# A minibinder against the PtsGHI operon antiterminator

The starting design is a 68-residue minibinder that lays its second and third helices against the PtsGHI operon antiterminator from Bacillota.

Target sequence: MIEKITELFEIRSYNYYLSGQPLEKVAEESTLAVYSVIRPFNNNVVLAKDEKTKEEAVLVGKGIGFNVRPGDKVEETKIEKVFYFFDRDQFRQYETVVSRIDKRVIGVAEEIIAMACAEFKTPLNEHIHVALADHINFTLERLAGGLEINNPFLEEIKVLYPEDYELACKAARLIEERFDVKIPDGEKGFIAMHLHSARANREVSKTVKYASMINKMVEIIEGELGKKIERDGINYARLLVHLRFTLERIDKNIPIKNPLLSNIKKEFRGSYAIAKKLGDFIYERMGKRVPEDEIGYLALHIHRISFSIAGEQL

Starting design: SEKERINREMKQILQQILKDMREGKISTEKEIYDAFDYVVDASMNGEYNSEVRNLMWEAIKLVFKLLQ

Predicted starting complex, target first:
């Protein structure tokens, strides 16, 4: 019995992730779902049971949680978004979060997730329901204790993940409105990391790793050139984008060709030597050898940036 | 052939970029970097004959001459 139910939800989850829409939004009329409230989180979010499948779901919609009690039938016309949990371990973690964290925090986290799904028009990995709620709760506790929230990779995140950062700014405004707090810019960066990781089906730790690696690669370039690169300039932004694309190609084992490689090695020897040091760093951190064709393109970008560095010496 | 057309079109673009840089029509730092990025991206995304590759390299060298 459990195995048959799991099999059905694997099929529904598969269709949800492929379509980018809630499963019941694409279901045929003859398969209408009926939901009963398990627990309201706020006026716009409830935890509910699908009475047909007996599976739990998070429902988001204006007024869907207003003046409702456990056991009530959910008003279908108010449903804007439905999130099922198809991974049993993820739902158990969600239950733990629900029992530990203020329900208003969980409600706001789910509203943010629904907004992200709508704007990106793509499903998010279901671990976001636990991860974002935990993160927001942690942030609110730190702010209440007067602790600073610092993000050492904020500028990189703005450049690397601009769509996720813009959504994180909208999310921050929602949190500020609901909890009467001020969300620092560094926190908007952390929210963006969570949103990007769920959109890319990647753990947050990997998103942080890439931002950290890019920050370190810039430091290596600065050290070798003996100059600082201004972090608020277009040349820094262009460098970061190229560094990100290099890391993504290496991570995915996507080769490139560099028809200019022999010219670069001959005429830009200094910049090529710096690019090789970046290759060694990437190998140390990712275990993947960087091909000479990639080293050559890195050298071009390093050579270009050497002409744009403001005059402050290290 | 399609390859011949692609090489002719890229050659014409590169010759125009080189001309514009030499005549000062591409002269601001942003314009020079935009030309650089165009040429580098083109070299990654296409397979071009030796004449076109030489023009790409010539354009890149002129970019760095103008930045000095």
């Amino acid at each position: 019995m459990i195995e048959k139910i799991t099999e059905l939800f694997e099929i529904r989850s598969y269709n949800y992730y492929l379509s980018g829409q809630p499963l019941e939004k694409v279901a045929e009329e003859s398969t209408l779902a009926v939901y009963s409230v398990i627990r309201p989180f706020n006026n716009n979010v409830v935890l509910a049971k699908d009475e047909k499948t007996k599976e739990e779901a998070v429902l988001v919609g204006k007024g869907i949680g207003f003046n409702v009690r456990p056991g009530d039938k959910v008003e279908e016309t108010k449903i804007e978004k439905v999130f099922y949990f198809f991974d049993r371990d993820q739902f158990r973690q969600y239950e733990t979060v629900v029992s530990r964290i203020d329900k208003r925090v969980i409600g706001v986290a789910e509203e943010i997730i629904a907004m992200a799904c709508a704007e990106f028009k793509t499903p998010l990995n279901e671990h976001i329901h636990v991860a974002l709620a935990d993160h927001i709760n942690f942030t609110l506790e730190r702010l209440a204790g007067g602790l600073e929230i610092n993000n050492p990779f904020l500028e990189e995140i703005k450049v690397l993940y601009p769509e996720d950062y813009e959504l994180a700014c909208k999310a921050a405004r929602l949190i500020e409105e609901r909890f009467d707090v001020k969300i620092p810019d560094g926190e908007k960066g952390f929210i963006a990391m969570h949103l990007h990781s769920a959109r890319a089906n990647r753990e947050v730790s990997k998103t942080v790793k890439y931002a950290s690696m890019i920050n370190k690669m810039v430091e290596i370039i600065e050290g070798e050139l003996g100059k600082k690169i201004e972090r608020d300039g277009i040349n820094y932004a262009r460098l970061l984008v190229h560094l990100r694309f290099t890391l993504e190609r290496i991570d995915k084992n996507i080769p490139i060709k560099n028809p200019l490689l022999s010219n670069i090695k001959k005429e830009f020897r200094g910049s090529y030597a710096i690019a090789k040091k970046l290759g060694d760093f990437i190998y140390e951190r990712m275990g993947k050898r960087v091909p000479e064709d990639e080293i050559g393109y890195l050298a071009l970008h390093i050579h270009r940036i050497s002409f744009s560095i403001a005059g402050e010496q290290l | 052939s399609e390859k011949e057309r692609i090489n002719r079109e890229m050659k014409q673009i590169l010759q125009q970029i080189l001309k514009d840089m030499r005549e000062g029509k591409i002269s601001t730092e942003k314009e020079i970097y935009d030309a650089f990025d165009y040429v580098v991206d083109a070299s990654m995304n296409g397979e071009y004959n030796s004449e076109v590759r030489n023009l790409m390299w010539e354009a890149i060298k002129l970019v760095f001459k103008l930045l000095q």

On binder helix 2, D34 and D37 pair with target R238, and D37 also reaches target R304. Binder F36, V40, S43 and M44 follow a stretch of the target running from R304 past L300 and Y297 to the loop holding P259 and L260. Helix 3 sets R53 against that loop, W57 beside target I264 and F268, and F64 and L67 against target F307. All structures here are predictions, and the outcomes are computed from their interfaces rather than measured. Each variant is made from, and compared with, the best design so far, called the baseline.

## Helix 2 beside target L300 and R304

F36->A reduces a binder phenylalanine to a methyl group, removing a helix 2 ring that rests on target L300 and R304. Predicted binding is far weaker. The variant cannot be placed on the target with confidence, so there are no new contacts to read. The ring probably covers the leucine and the nonpolar stem of the arginine, and alanine offers nothing in its place.

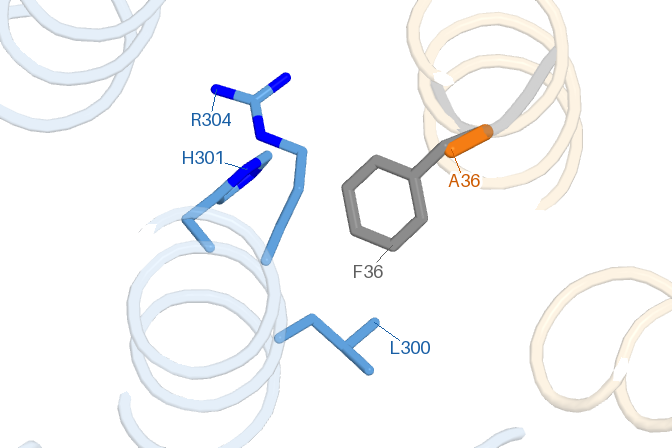
F36->A laid onto the baseline pose near target L300, H301 and R304, with the old side chain gray, the new one orange and target residues blue. Each close-up shows one of several predicted models, with close polar atoms joined by dashes; the description keeps to bonds found in a majority of the models.

F36->D replaces the same ring on target L300 and R304 with a short acidic side chain. Predicted affinity is about the same, and the baseline keeps F36. The aspartate leaves L300 but stays against R304, forming a salt bridge with it. In the shifted pose, binder Y33 gains a hydrogen bond to target N235, while binder D34 loses its bridge to R238. Read alongside the alanine result, this suggests that position 36 needs to engage the target, and that an ion pair with some rearrangement can substitute for aromatic packing.

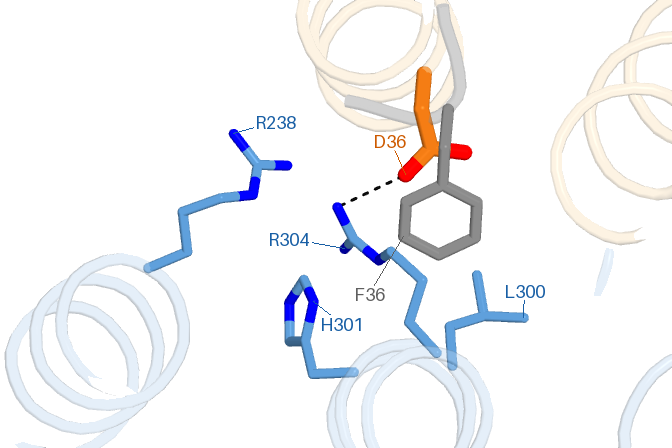
F36->D with target R238, L300, H301 and R304.

One turn along, binder V40 sits against target Y297 and L300, and V40->Q makes it longer and polar. The modelled interface neither improves nor deteriorates, so valine stays. Glutamine keeps Y297 and trades L300 for packing and a hydrogen bond with target H301. Binder I60 also comes off L300 as the pose moves, and the new bond may merely offset the lost nonpolar contact.

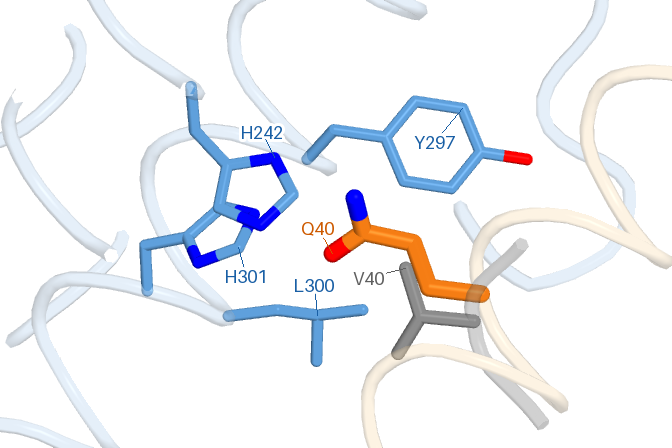
V40->Q beside target H242, Y297, L300 and H301.

## Around target E267 and Y297

K61->A shortens a lysine on binder helix 3 that only grazes target E267. The change is expected to hurt and is not kept. Alanine makes no lasting contact, and the binder shifts, losing the hydrogen bond from its W57 to E267 and the packing of its I60 on target L300. The lysine may help position helix 3, perhaps through attraction to the glutamate, since opposite charges interact without close packing.

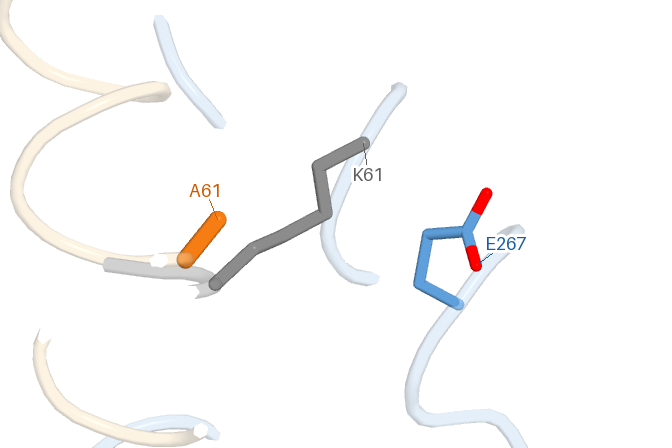
K61->A opposite target E267.

Back on helix 2, V40->W puts the largest aromatic side chain where the binder's valine meets target Y297 and L300. The modelled interface deteriorates sharply, and the baseline stands. No reliable bound arrangement emerges. A likely explanation is that the rigid indole is too large for a space that accepts valine or a flexible glutamine.

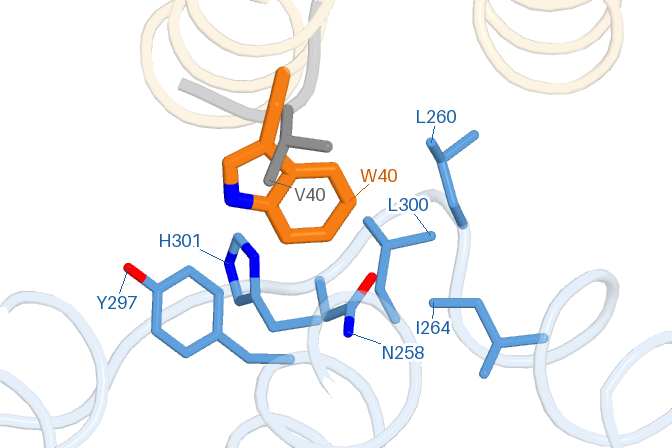
V40->W among target N258, L260, I264, Y297, L300 and H301.

K61->H exchanges the binder lysine at the fringe of target E267 for an imidazole ring. Predicted binding holds level, and lysine remains. Histidine lies against E267 and hydrogen bonds to it. With the accompanying shift, binder Y33 gains contacts with target N235 and R238, while binder V40 leaves L300. Since lysine and histidine fare alike and alanine falls behind, the position seems to suit a polar group able to interact with the glutamate.

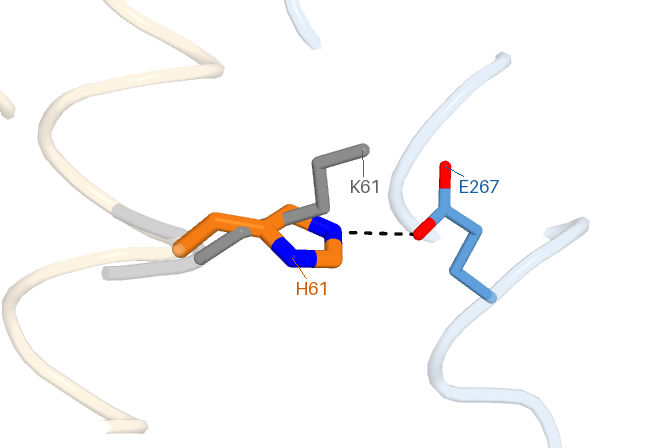
K61->H next to target E267.

## Helix 2 from target R238 to Y297

Binder D34 forms a salt bridge with target R238, and D34->Q swaps its charge for a neutral amide. The change has little effect on predicted affinity and is not carried forward. Glutamine finds no steady partner, and binder I60 slips off target L300. The shift also takes binder K30 away from the similarly charged R238, so relief of that repulsion may balance the lost bridge. Alternatively, the bridge may contribute little in the first place.

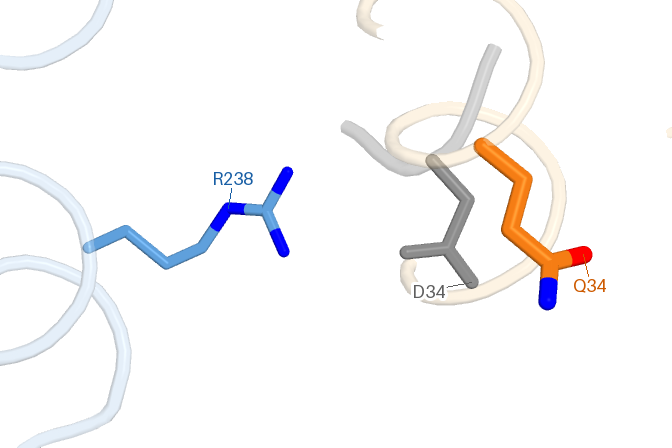
D34->Q facing target R238.

M44->F alters a binder methionine near the end of helix 2, which lies on target Y297 and also hydrogen bonds to it through the backbone. Predicted affinity decreases greatly, so methionine is retained. The variant has no trustworthy pose, leaving the cause uncertain. Methionine can bend around a neighbouring ring, whereas phenylalanine is broad and stiff and may keep the helix from seating.

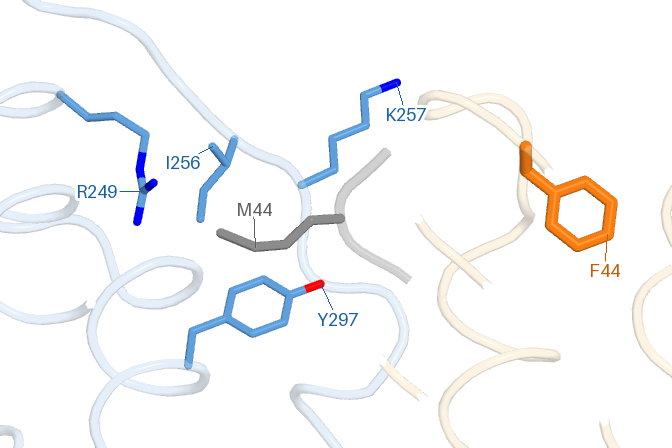
M44->F laid onto the baseline pose, with target R249, I256, K257 and Y297.

D37->E adds a methylene to the binder aspartate that bridges target R238 and R304. This is expected neither to help nor to hurt, and the baseline is unchanged. Glutamate keeps the salt bridge with R304, lies along R238 instead of pairing with it, and reaches target H242 with a hydrogen bond. Binder I60 loses target L300 as the pose adjusts. The extra length appears to exchange one polar interaction for another of similar value.

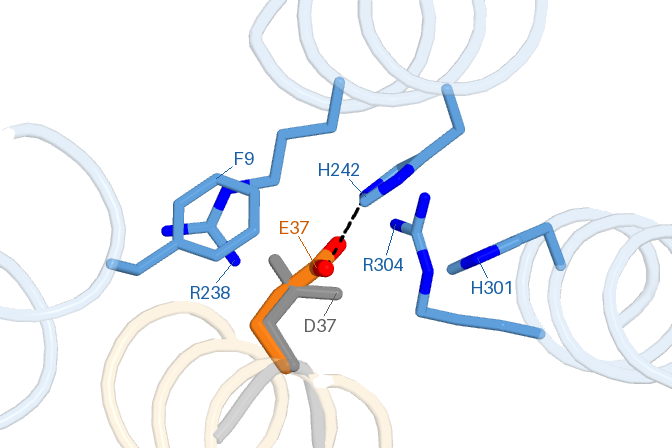
D37->E with the old binder laid onto the new pose, near target R238, H242, H301 and R304.

V40->F places a phenyl ring at the binder position that touches target Y297 and L300. Predicted binding is weaker, and valine again stays. The ring keeps both partners and adds target H242 and H301, but the binder moves and its I60 separates from L300. Touching more residues need not mean fitting better. Together with the tryptophan result, this points to rigid bulk at position 40 displacing the binder, with a higher cost for the larger ring.

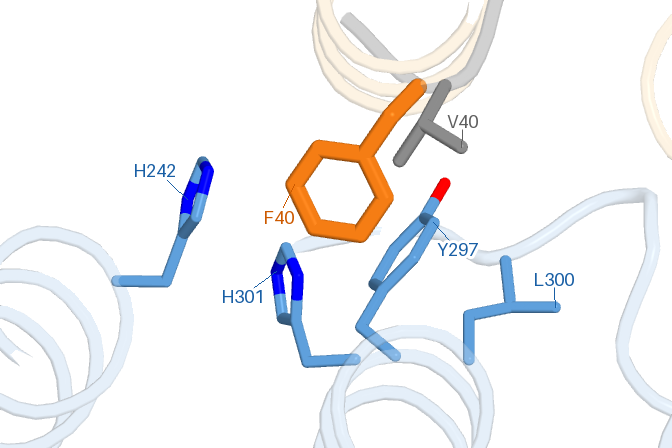
V40->F with target H242, Y297, L300 and H301.

## Target F307 and the P259 loop

At the end of binder helix 3, L67 leans on target F307, and L67->R makes it long and charged. The modelled interface comes out about even, so leucine is kept. Arginine has no stable contact with the target. The binder settles differently, bringing its E29 and K30 against target I234 and taking its I60 off L300. Either the leucine contact is minor, as is plausible so near the chain's end, or the new contacts compensate.

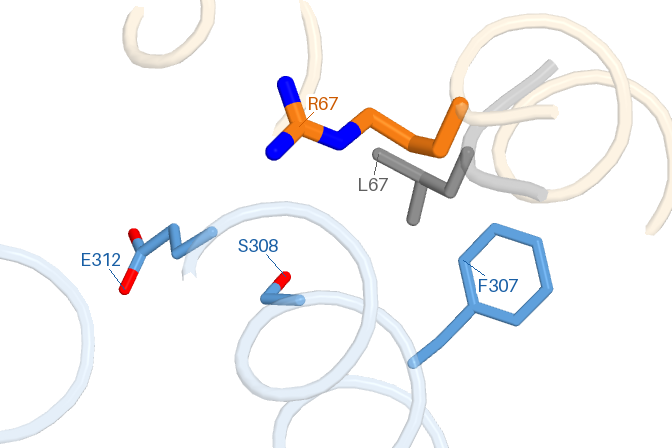
L67->R near target F307, S308 and E312.

S43->L replaces a small polar residue on binder helix 2 that touches target P259 and L260 and hydrogen bonds to Y297. Predicted affinity increases, and this variant becomes the baseline. Leucine packs against P259, L260 and Y297. The serine's hydrogen bond is gone, and the shifted pose also drops those from the binder's M44 backbone to Y297 and from its W57 to target E267. Proline, leucine and a tyrosine ring make a largely nonpolar site, and filling it probably outweighs hydrogen bonds that must compete with water.

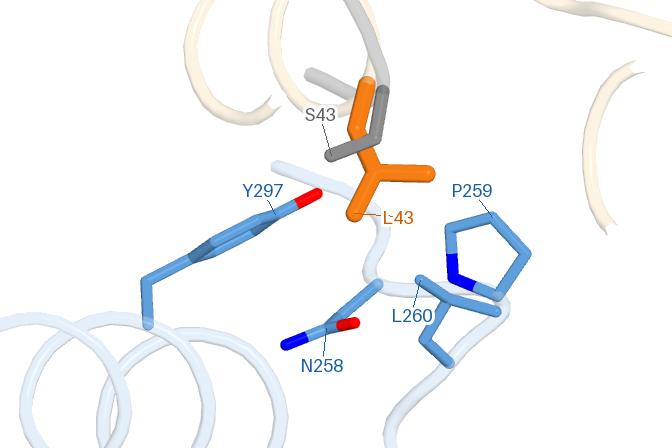
S43->L beside target N258, P259, L260 and Y297.

With L43 in place, R53->Y changes the arginine on binder helix 3 that rests against target P259. The modelled interface improves, and the baseline now carries both L43 and Y53. Tyrosine touches the same proline, so the contacts alone do not explain the gain. Aromatic rings often stack well on proline, and tyrosine has less flexibility to lose on binding than arginine; either could contribute.

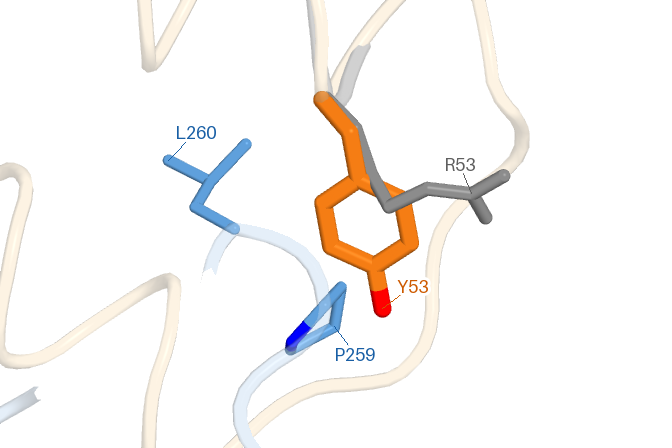
R53->Y with target P259 and L260.

## The surfaces at target F268 and R238

Binder W57, on helix 3, spreads across target L260, N263, I264, E267 and F268, and W57->F gives it a smaller ring. Predicted binding is essentially unchanged, and tryptophan stays. Phenylalanine holds all of those partners except I264. Elsewhere, binder F64 gains contact with target L300 as binder V40 loses it, and binder Y33 hydrogen bonds to target N235. A single ring seems sufficient here, perhaps because the indole's hydrogen bond to E267 is already absent from this baseline.

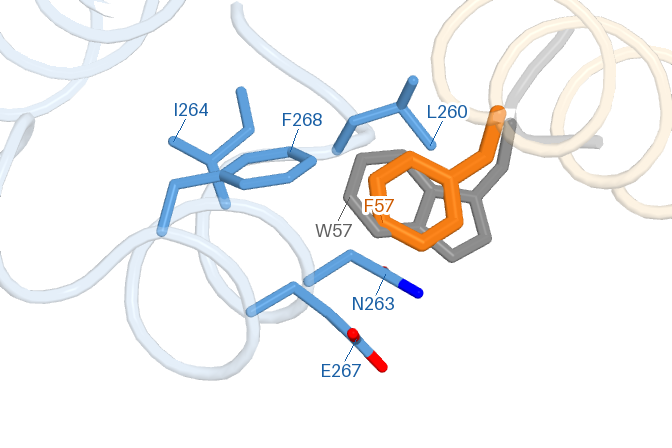
W57->F among target L260, N263, I264, E267 and F268.

D37->E is now made on the baseline containing L43 and Y53, where the binder aspartate pairs only with target R238. There is no clear movement in predicted affinity, and aspartate is retained. Glutamate again lies along R238 and hydrogen bonds to target H242, giving up the R238 salt bridge, while binder K30 moves away from that arginine. In both backgrounds, the two acids appear to reach a similar result through different contacts.

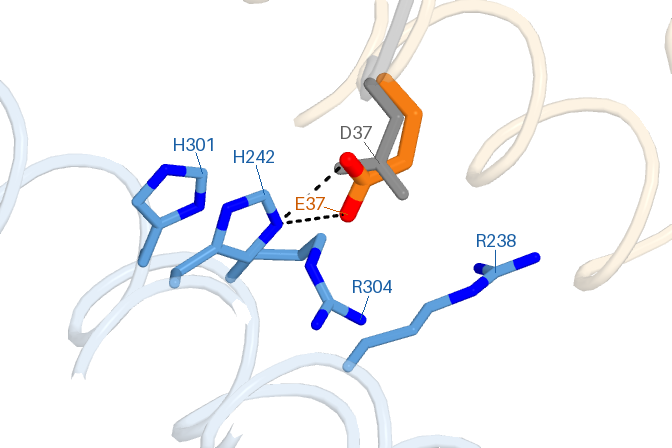
D37->E beside target R238, H242, H301 and R304.

## The whole interface

The best design in the series is S43->L/R53->Y. Its predicted binding is far stronger than that of the starting design, and its interface is modelled with confidence.

Final design: SEKERINREMKQILQQILKDMREGKISTEKEIYDAFDYVVDALMNGEYNSEVYNLMWEAIKLVFKLLQ

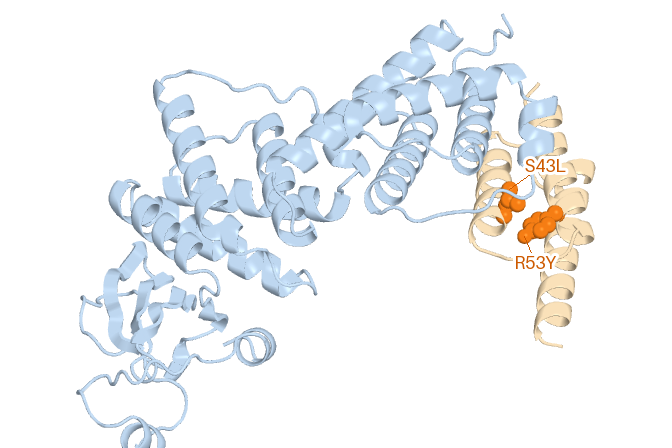
The final complex, with the target pale blue, the binder pale orange and the side chains from S43->L/R53->Y as orange spheres.

The predictions favor a binder that covers the target's nonpolar surface from P259 and L260 through Y297 to L300. At the loop, they prefer leucine to serine at binder position 43 and tyrosine to arginine at 53. Position 36 needs a side chain that engages target R304, either phenylalanine by packing or aspartate by charge. Position 40 suits compact valine or flexible glutamine, and 44 suits methionine. On helix 3, either tryptophan or phenylalanine serves at 57, and either lysine or histidine at 61, opposite target E267. Binder I60 and F64 extend the packing over target F268, though no variant tests them.

The models are more permissive near target R238 and F307, accepting glutamine at binder position 34, glutamate at 37 and arginine at 67, each without a clear gain. What they disfavor is cutting binder position 36 or 61 down to alanine, or placing a bulky aromatic ring at 40 or 44, next to target Y297.